# A nanobody against a DUF6916 family protein

The target, a DUF6916 family protein from Sphingorhabdus sp.: MSDSEIPFRPMLLEEFTPLLGRVFSADCEPKAAEISLVEAYPLRENAYANRPPFMLIFHSSPEVFLVEGVYVLRCANWGPDRIAIAPIMAPANGMPGQYYQAVFS

The starting nanobody: QVQLQESGGGLVQAGGSLRLSCAASGNIDSIYSRGWYRQAPGKEREFVAAITSDGSTNYADSVKGRFTISRDNAKNTVYLQMNSLKPEDTAVYYCASGLRFYWGQGTQVTVSS

Here is the predicted structure of the unmutated complex.
Amino acid sequence: MSDSEIPFRPMLLEEFTPLLGRVFSADCEPKAAEISLVEAYPLRENAYANRPPFMLIFHSSPEVFLVEGVYVLRCANWGPDRIAIAPIMAPANGMPGQYYQAVFS
Amino acid sequence: QVQLQESGGGLVQAGGSLRLSCAASGNIDSIYSRGWYRQAPGKEREFVAAITSDGSTNYADSVKGRFTISRDNAKNTVYLQMNSLKPEDTAVYYCASGLRFYWGQGTQVTVSS
Repeated sequence: MSDSEIPFRPMLLEEFTPLLGRVFSADCEPKAAEISLVEAYPLRENAYANRPPFMLIFHSSPEVFLVEGVYVLRCANWGPDRIAIAPIMAPANGMPGQYYQAVFS
Repeated sequence: QVQLQESGGGLVQAGGSLRLSCAASGNIDSIYSRGWYRQAPGKEREFVAAITSDGSTNYADSVKGRFTISRDNAKNTVYLQMNSLKPEDTAVYYCASGLRFYWGQGTQVTVSS
């Protein structure tokens, strides 16, 4: 299914906690990139939230560099689904590589 | 800052058991998951087990049913109970928080046949 054919859907934190530590495939050119789900946690609720807000953090090896955007992700029996991700600063003592967040608010 | 220290590794016969511990010094944000990875010689570091802040667990297929992750929040410590060990479980085991944000230095587990 192409990116344009995968609809956006609501997602919940509970979909991702069983996938912690797993490698996701992100569709991109010239070939799919591998990113690992390294955190999934709730965010503080606010009056504007339509669902319980949560955060996902992904990590990739240093040679993988994804710009901010919407990607089709796949992991085992999860997906394909569209998730917006954005690069973030690596933690000071974290594993080398690139880190990304996906915020669901 | 946060430092993670593994312990409990060693040499064990196939079929045996070991329990690894990972103590954290400093303040780990309570929302971070804790987990274990391992790296055998000549191989890439691979995921073993994780436990979320709400207690949900996830395991690599190769260890399901043999390994159990648990946490003791009062001691800021996570554990990996490893049963029915096999020679292919031989590796350096690393504990992690935020799964890749903070790492320990590793503890060697060697399973002899």

## The site

On the target, Thr17 and Pro18 lie in a helix that leads to Leu20 and Arg22. Nearby, strand residues Val38, Glu39, Ile57 and Tyr99 join loop residue Pro91 in a largely nonpolar patch, with Met95 alongside. The nanobody's CDR2 faces the helix, CDR1 meets Glu39 and Tyr41, and CDR3 covers the patch.

All structures and binding outcomes here are computed, not measured. Numbering is sequential along each chain and follows no antibody scheme. Every swap is in the binder, and each step modifies the incumbent, the best design so far.

## The CDR loops, from Leu20 to Pro91

Step 1 is Ile31→Val/Ala50→Met/Tyr102→His. The original residues rest against target Tyr41, Leu20 and Asn93, respectively. The variant is expected to be a weaker binder than the starting design, and it has no reliable modelled pose. Methionine may crowd Leu20 where alanine fits, though the other swaps could be responsible.

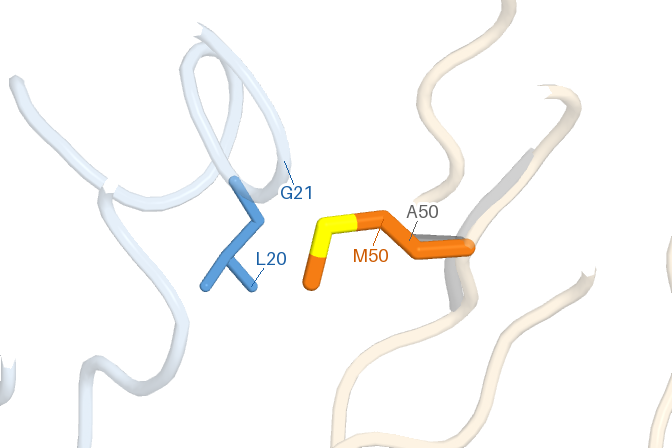
Ala50→Met near target Leu20 and Gly21, laid onto the earlier pose, with the old side chain gray, the new one orange and target residues blue. Dashes in these pictures mark polar contacts in a single prediction; the discussion ignores those that don't recur across predictions.

Step 2 makes Asn58→Gln/Leu99→Asp. Asn58 hydrogen-bonds to the target backbone at Pro18 and Leu20, while binder Leu99 lies against target Leu20 and Val38. A weaker binder is expected, and its placement is uncertain. Burying a carboxylate between nonpolar side chains is usually costly, and glutamine may overshoot the backbone groups that asparagine reaches.

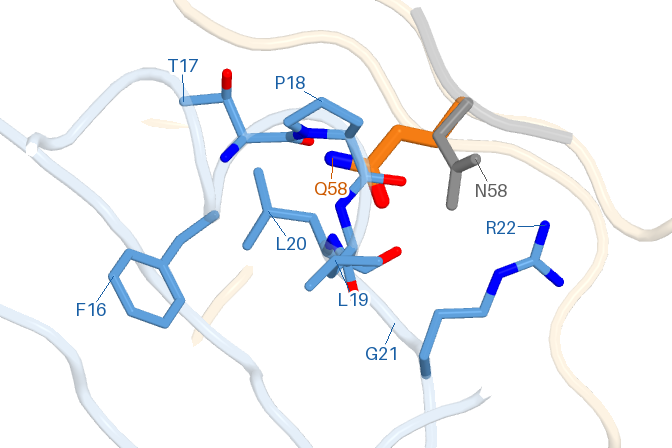
Asn58→Gln, laid onto the earlier pose beside target Pro18, Leu20 and Arg22.

In step 3, Tyr32→Lys/Ser33→His/Phe101→Leu, the first two residues contact target Glu39, Ser33 through hydrogen bonds. Phe101 fills the patch of target Val38, Glu39, Ile57, Pro91 and Tyr99. This combination is expected to bind more weakly, and no clear complex emerges. It plausibly disturbs the Glu39 bonds while leaving the patch without an aromatic ring.

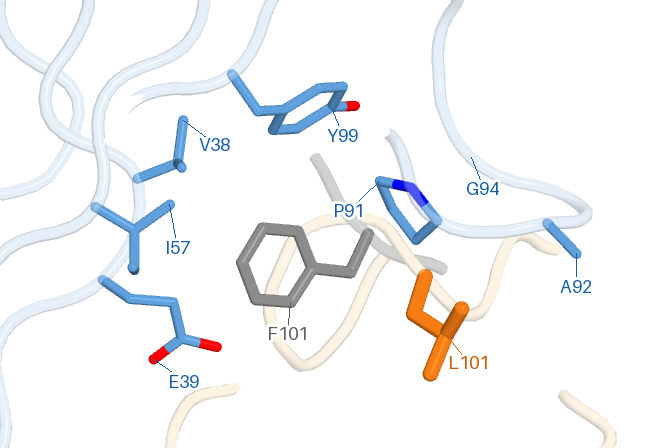
Phe101→Leu among target Val38, Ile57, Pro91 and Tyr99.

Step 4 brings Ser56→Leu/Leu99→Met/Phe101→Tyr. Ser56 only grazes target Thr17, whereas Leu99 and Phe101 flank target Val38. The result is expected to be a weaker binder. Without a dependable pose, it is unclear whether the bulk at 56, the flexible methionine or the added hydroxyl matters.

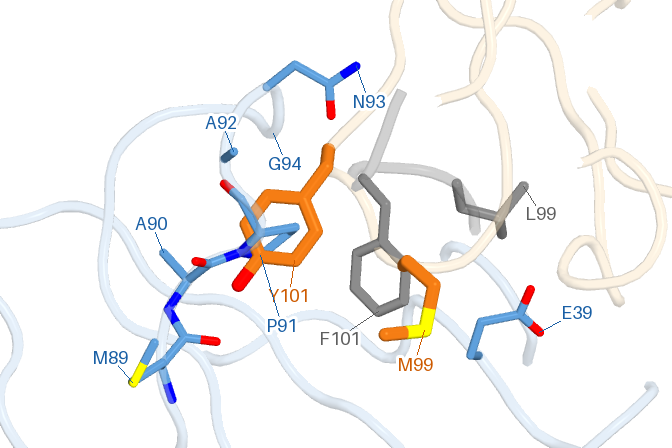
Phe101→Tyr and Leu99→Met, laid onto the earlier pose near target Glu39, Pro91 and Gly94.

Step 5, Tyr32→Trp/Thr52→Leu, enlarges residues that touch target Glu39 and Thr17, respectively. The expectation is a weaker binder, with no settled position on the target. Leucine may be too large to sit against the helix, but tryptophan's share cannot be separated.

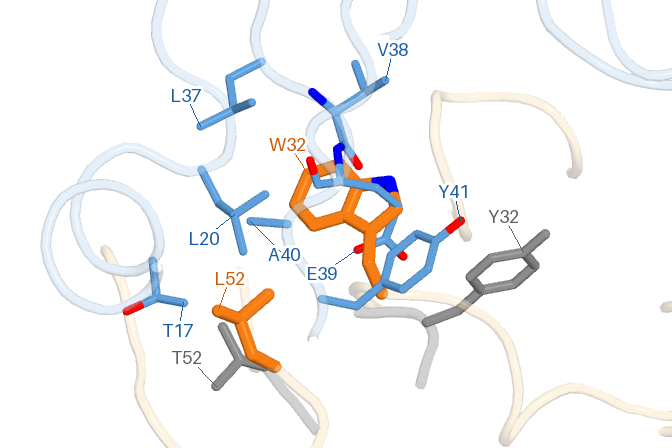
Tyr32→Trp and Thr52→Leu, laid onto the earlier pose near target Thr17, Glu39 and Tyr41.

## The edges of the Val38–Glu39 strand

Step 6 combines Asn58→Phe/Gly98→His/Phe101→Gln. Asn58 bonds to the target backbone, Gly98 skims target Val38 and Glu39, and Phe101 occupies the patch. The variant is expected to be weaker than the incumbent, and its pose is unresolved. Phenylalanine cannot make asparagine's side-chain hydrogen bonds, and glutamine probably covers a nonpolar surface poorly.

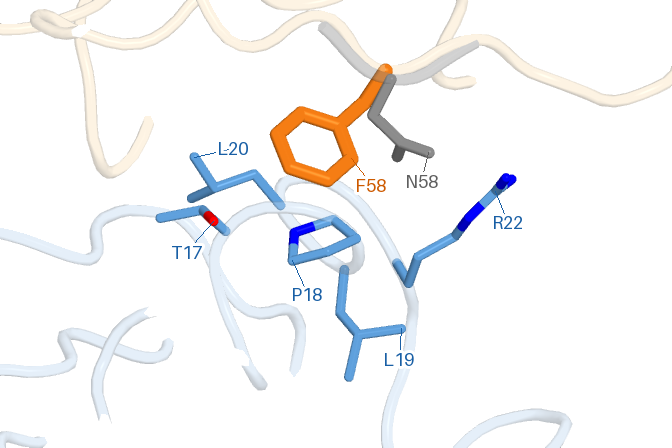
Asn58→Phe, laid onto the earlier pose beside target Pro18, Leu20 and Arg22.

Step 7 is Arg34→Met/Ser56→Arg/Gly98→Arg. Arg34 has no lasting target contact, while Ser56 and Gly98 lightly brush the target's helix and strand, respectively. Weaker binding is expected, with no trustworthy complex to inspect. A slight contact need not mean spare room, and either new arginine may crowd the target.

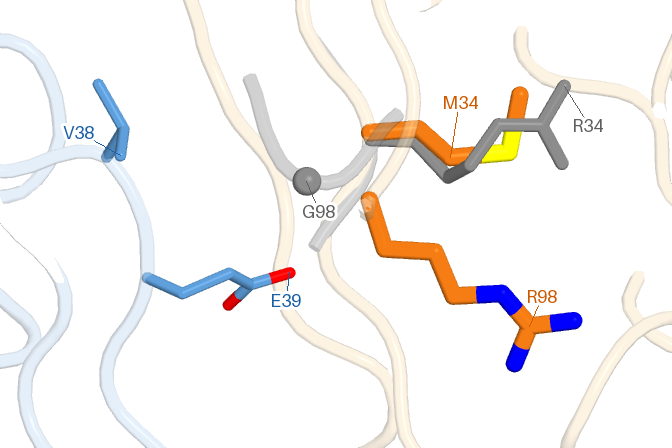
Gly98→Arg and Arg34→Met, laid onto the earlier pose near target Val38 and Glu39.

Step 8 pairs Ser33→Pro/Gly98→Arg beside target Glu39, which Ser33 binds through both backbone and side chain and Gly98 just reaches. This design is expected to be a weaker binder and cannot be placed with confidence. Proline has neither a hydroxyl nor a backbone NH, so lost hydrogen bonds may contribute.

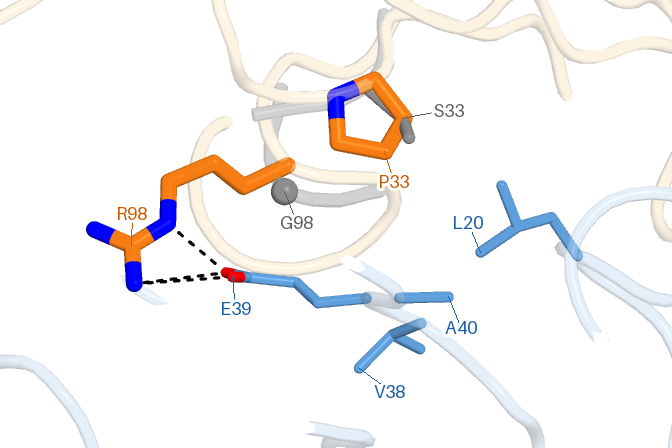
Ser33→Pro and Gly98→Arg near target Leu20, Val38 and Glu39.

In step 9, Ser56→Asn/Phe101→Trp replaces a residue at the fringe of target Thr17 and the ring lying on target Ile57 and Pro91. The pair is expected to make a weaker binder, and the geometry is uncertain. Tryptophan's larger ring may not fit from this position, although asparagine could also be at fault.

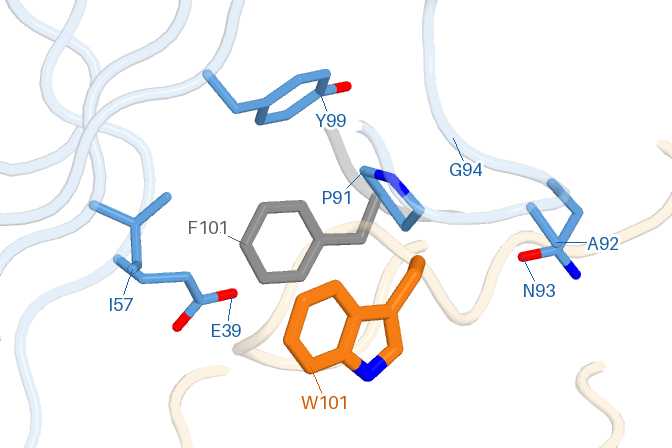
Phe101→Trp among target Ile57, Pro91, Gly94 and Tyr99.

## CDR1, CDR2 and the Thr17 helix

Step 10 makes Arg34→Met/Thr52→Ser. Arg34 makes no steady contact, and Thr52 leans on target Thr17. The variant is expected to be a stronger binder and becomes the incumbent. Ser52 still touches Thr17, and binder Asp54 and Ser56 now hydrogen-bond to it, while Asn58 releases target Pro18 and Phe47 releases target Leu20. Removing a methyl group may let CDR2 settle around Thr17. Met34 makes no steady contact but could act indirectly.

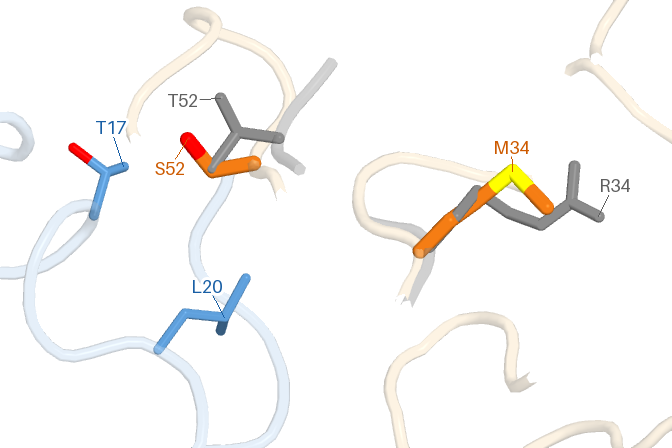
Thr52→Ser and Arg34→Met, with target Thr17 and Leu20.

Step 11, Ser33→Ile/Asp54→Asn, alters the hydrogen-bond partners of target Glu39 and Thr17, respectively. A far weaker binder is expected, and no credible pose remains. Isoleucine lacks the hydroxyl that suits Glu39, and neutral asparagine may accept a hydrogen bond less well than aspartate.

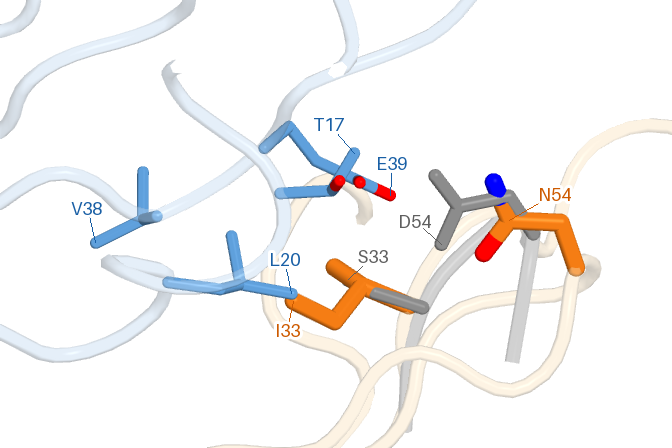
Ser33→Ile and Asp54→Asn, laid onto the earlier pose near target Thr17 and Glu39.

Step 12 is Tyr32→Val/Ser56→Gln. In the incumbent, Tyr32 lies against target Tyr41, and Ser56 bonds to target Thr17 and touches Pro18. Binding is expected to be weaker. Val32 only brushes Glu39, and Gln56 touches Thr17 without a hydrogen bond. Valine seems too short to reach Tyr41, and glutamine too long to reproduce serine's bond.

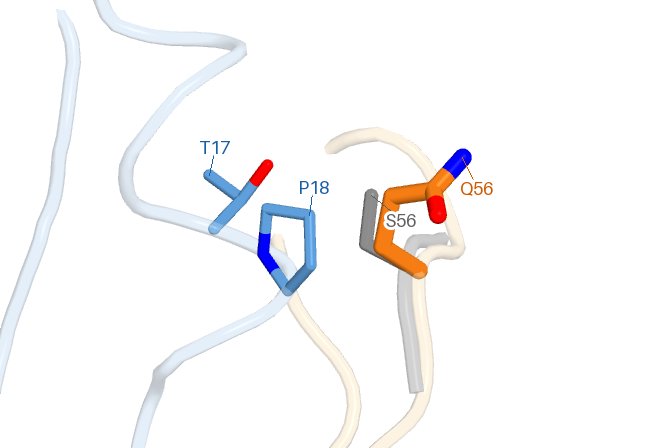
Ser56→Gln beside target Thr17 and Pro18.

Step 13, Ser33→Thr/Ser52→Thr, adds a methyl group to the serines that meet target Glu39 and Thr17. The variant is expected to be the weaker binder. Thr33 touches target Leu20 and keeps its side-chain bond to Glu39, but loses the backbone bond. Thr52 still meets Thr17, yet Asp54 and Ser56 lose contacts there. This partial reversal of step 10, with Met34 still present, suggests that size matters at 52, although Thr33 may contribute.

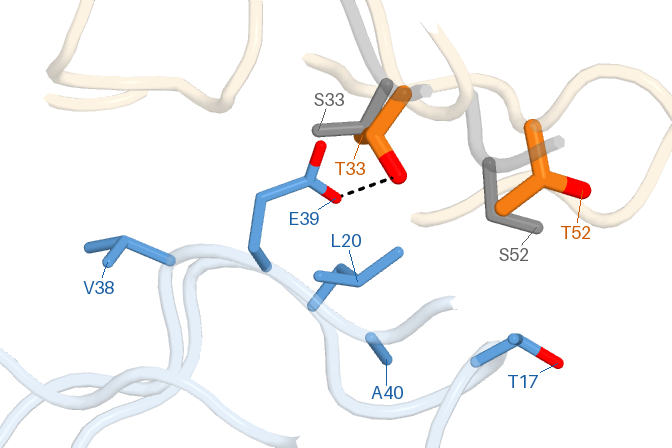
Ser33→Thr and Ser52→Thr near target Thr17, Leu20 and Glu39.

Step 14 introduces Ser53→Arg/Tyr59→Arg. Ser53 skims target Ala40 and Pro42, and binder Tyr59, initially backbone-bonded to target Arg22, by now has no steady contact. This design is expected to be a far stronger binder and takes over as incumbent. Arg53 has no persistent partner and Arg59 only grazes Arg22, while binder Tyr32 gains a backbone bond to target Glu39 and contact with Pro42. The arginines' own contacts do not explain the gain.

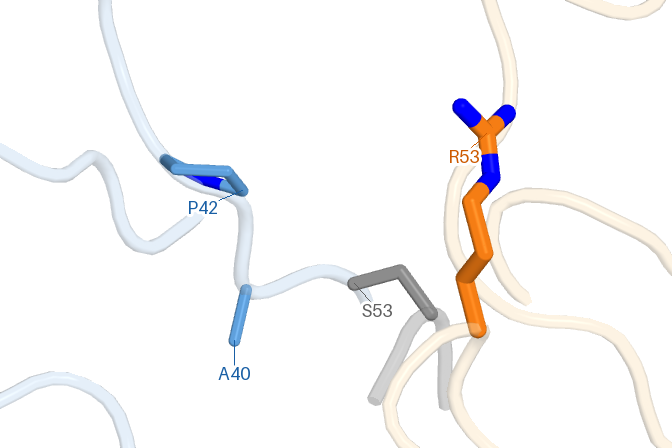
Ser53→Arg, with target Ala40 and Pro42.

## The Ile57 patch and the helix face

Step 15 is Ile28→Thr/Arg100→Tyr/Phe101→Leu. Ile28 has no steady contact. Arg100 hydrogen-bonds to target Ser36, His59, Met95 and Tyr99, and Phe101 fills the patch and bonds to the backbone of target Gly94. The variant is expected to be a stronger binder, and all three swaps are carried forward.

Tyr100 now covers target Val38, Glu39, Ile57, Pro91 and Tyr99, while Leu101 merely brushes Pro91 and Thr28 stays clear. Binder Tyr32 reaches target Leu13 and binder Tyr37 reaches target Met95, though CDR1 loses its backbone bonds to Glu39. The patch apparently accepts a ring from either position, which may be why Leu101 is tolerated here and fares differently in step 3.

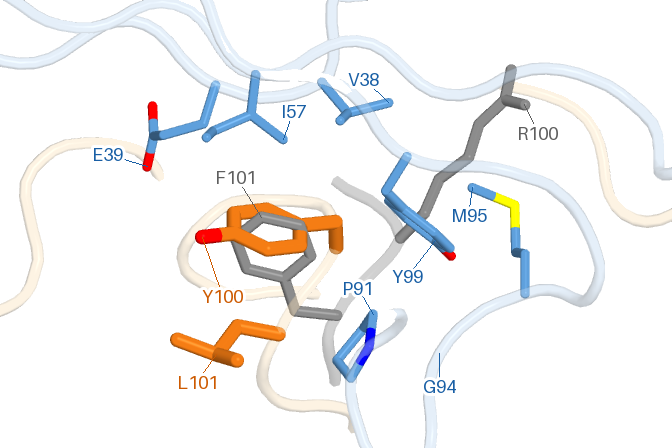
Arg100→Tyr and Phe101→Leu among target Val38, Ile57, Pro91, Met95 and Tyr99.

Step 16 makes Tyr32→Ser/Asp54→Pro. Tyr32 spans target Leu13, Tyr41 and Pro42, and Asp54 bonds to target Thr17. Much weaker binding is expected, and the complex is no longer well defined. Serine probably leaves that surface uncovered, while proline removes the carboxylate and may reshape CDR2.

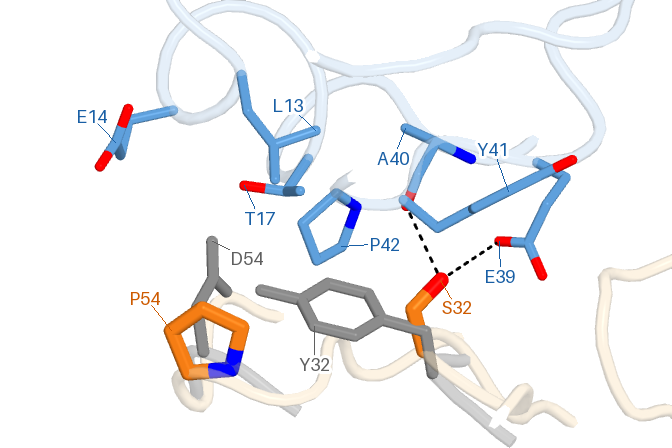
Tyr32→Ser and Asp54→Pro near target Leu13, Thr17, Tyr41 and Pro42.

In step 17, Asp54→Gln/Gly98→Arg replaces a hydrogen-bond partner of target Thr17 and the glycine skirting target Val38 and Glu39. The result is expected to be a far weaker binder. Gln54 loses steady contact, Arg98 lies against Glu39 without a salt bridge, and binder Tyr32 leaves target Leu13. The lost Thr17 bond is a likely cost, and arginine may also displace CDR1.

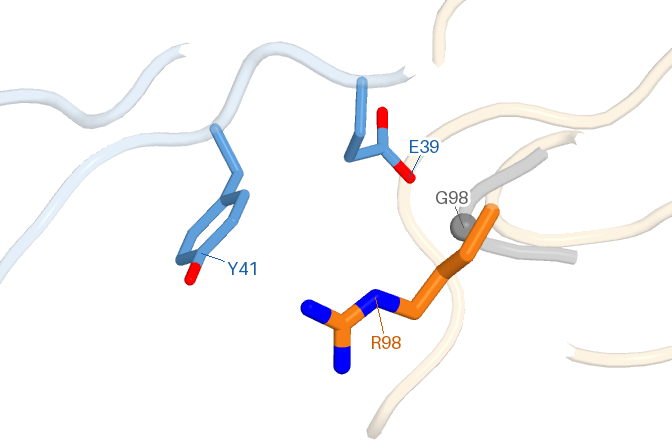
Gly98→Arg beside target Glu39 and Tyr41.

Step 18 is Ser56→Leu/Asn58→Phe. These residues hydrogen-bond to target Thr17 and the backbone of target Leu20, respectively. The expectation is a much weaker binder, and no reliable arrangement is found. Neither new side chain can make those bonds, so target polar groups may be buried without partners.

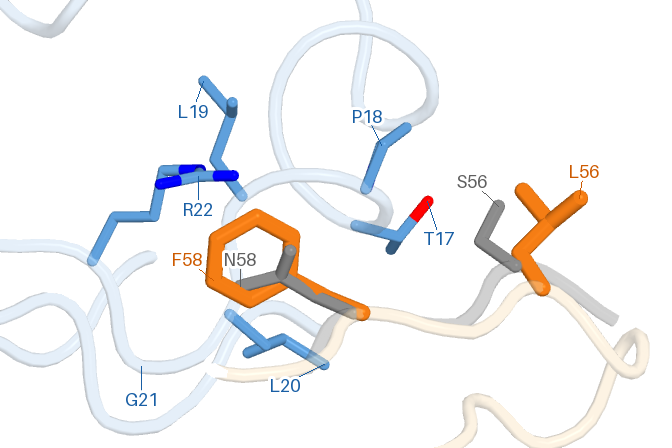
Asn58→Phe and Ser56→Leu, laid onto the earlier pose along target Thr17, Pro18 and Leu20.

Step 19 makes Ser33→Thr/Tyr100→Asn. Ser33 bonds to target Glu39, and Tyr100 fills the patch. This variant is expected to bind far more weakly. Thr33 keeps the bond and touches target Leu20, but Asn100 reaches only target Val38 and Met95. Binder Leu101 settles onto target Pro91, and Tyr32 loses target Leu13. Losing the ring over Ile57 and Tyr99 is the likeliest cause, though the swaps are not separated.

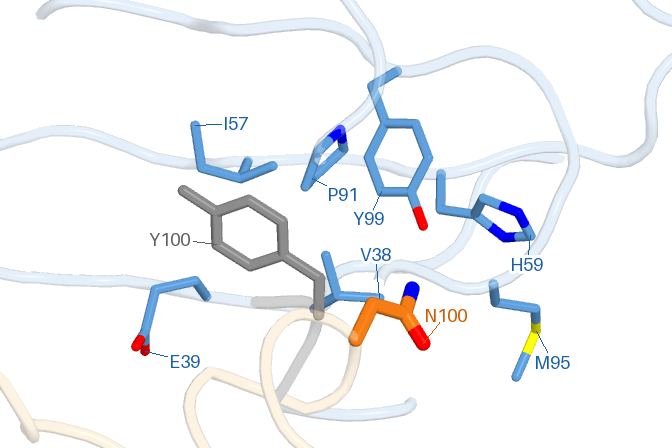
Tyr100→Asn among target Val38, Ile57, Pro91, Met95 and Tyr99.

## The complete interface

The best design overall comes from step 15 and carries Ile28→Thr/Arg34→Met/Thr52→Ser/Ser53→Arg/Tyr59→Arg/Arg100→Tyr/Phe101→Leu. It is expected to be a far stronger binder than the starting nanobody, and its interface is modelled with confidence.

Its sequence: QVQLQESGGGLVQAGGSLRLSCAASGNTDSIYSMGWYRQAPGKEREFVAAISRDGSTNRADSVKGRFTISRDNAKNTVYLQMNSLKPEDTAVYYCASGLYLYWGQGTQVTVSS

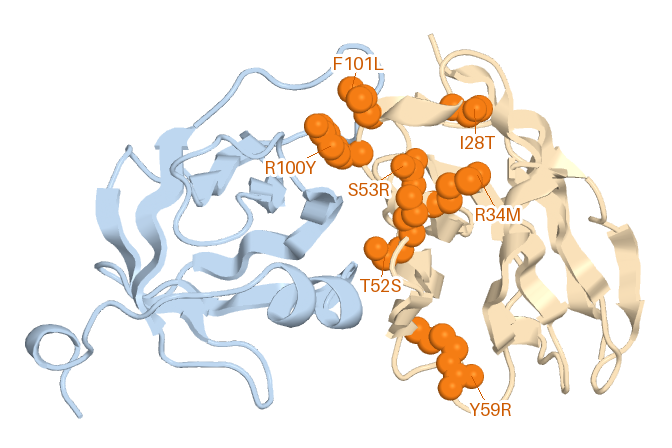
The final complex, with the target pale blue, the binder pale orange and side chains that differ from the start as orange spheres.

## What this target wants

The predictions favor an aromatic ring over target Val38, Ile57, Pro91 and Tyr99, supplied by binder Tyr100 with leucine at 101. They favor another ring, Tyr32, against target Leu13, Tyr41 and Pro42. Binder Phe47, Ala50 and Leu99 give target Leu20 nonpolar neighbours, and framework Tyr37, Arg45 and Trp103 surround target Met95.

At the polar contacts, the favored side chains are short: binder Ser52, Asp54 and Ser56 around target Thr17, Asn58 at the Leu20 backbone, and Ser33 at Glu39. Binder Asp61 forms a salt bridge with target Arg22, despite the like charge of binder Lys64 nearby. Arginines at 53 and 59 are favored as a pair, for unclear reasons.

The predictions disfavor leaving the patch without a ring, shrinking binder residue 32, replacing Ser33 or Asp54, and adding bulk at 52, 56, 58 or 98. Since every step combines swaps, each preference at a single position remains an inference.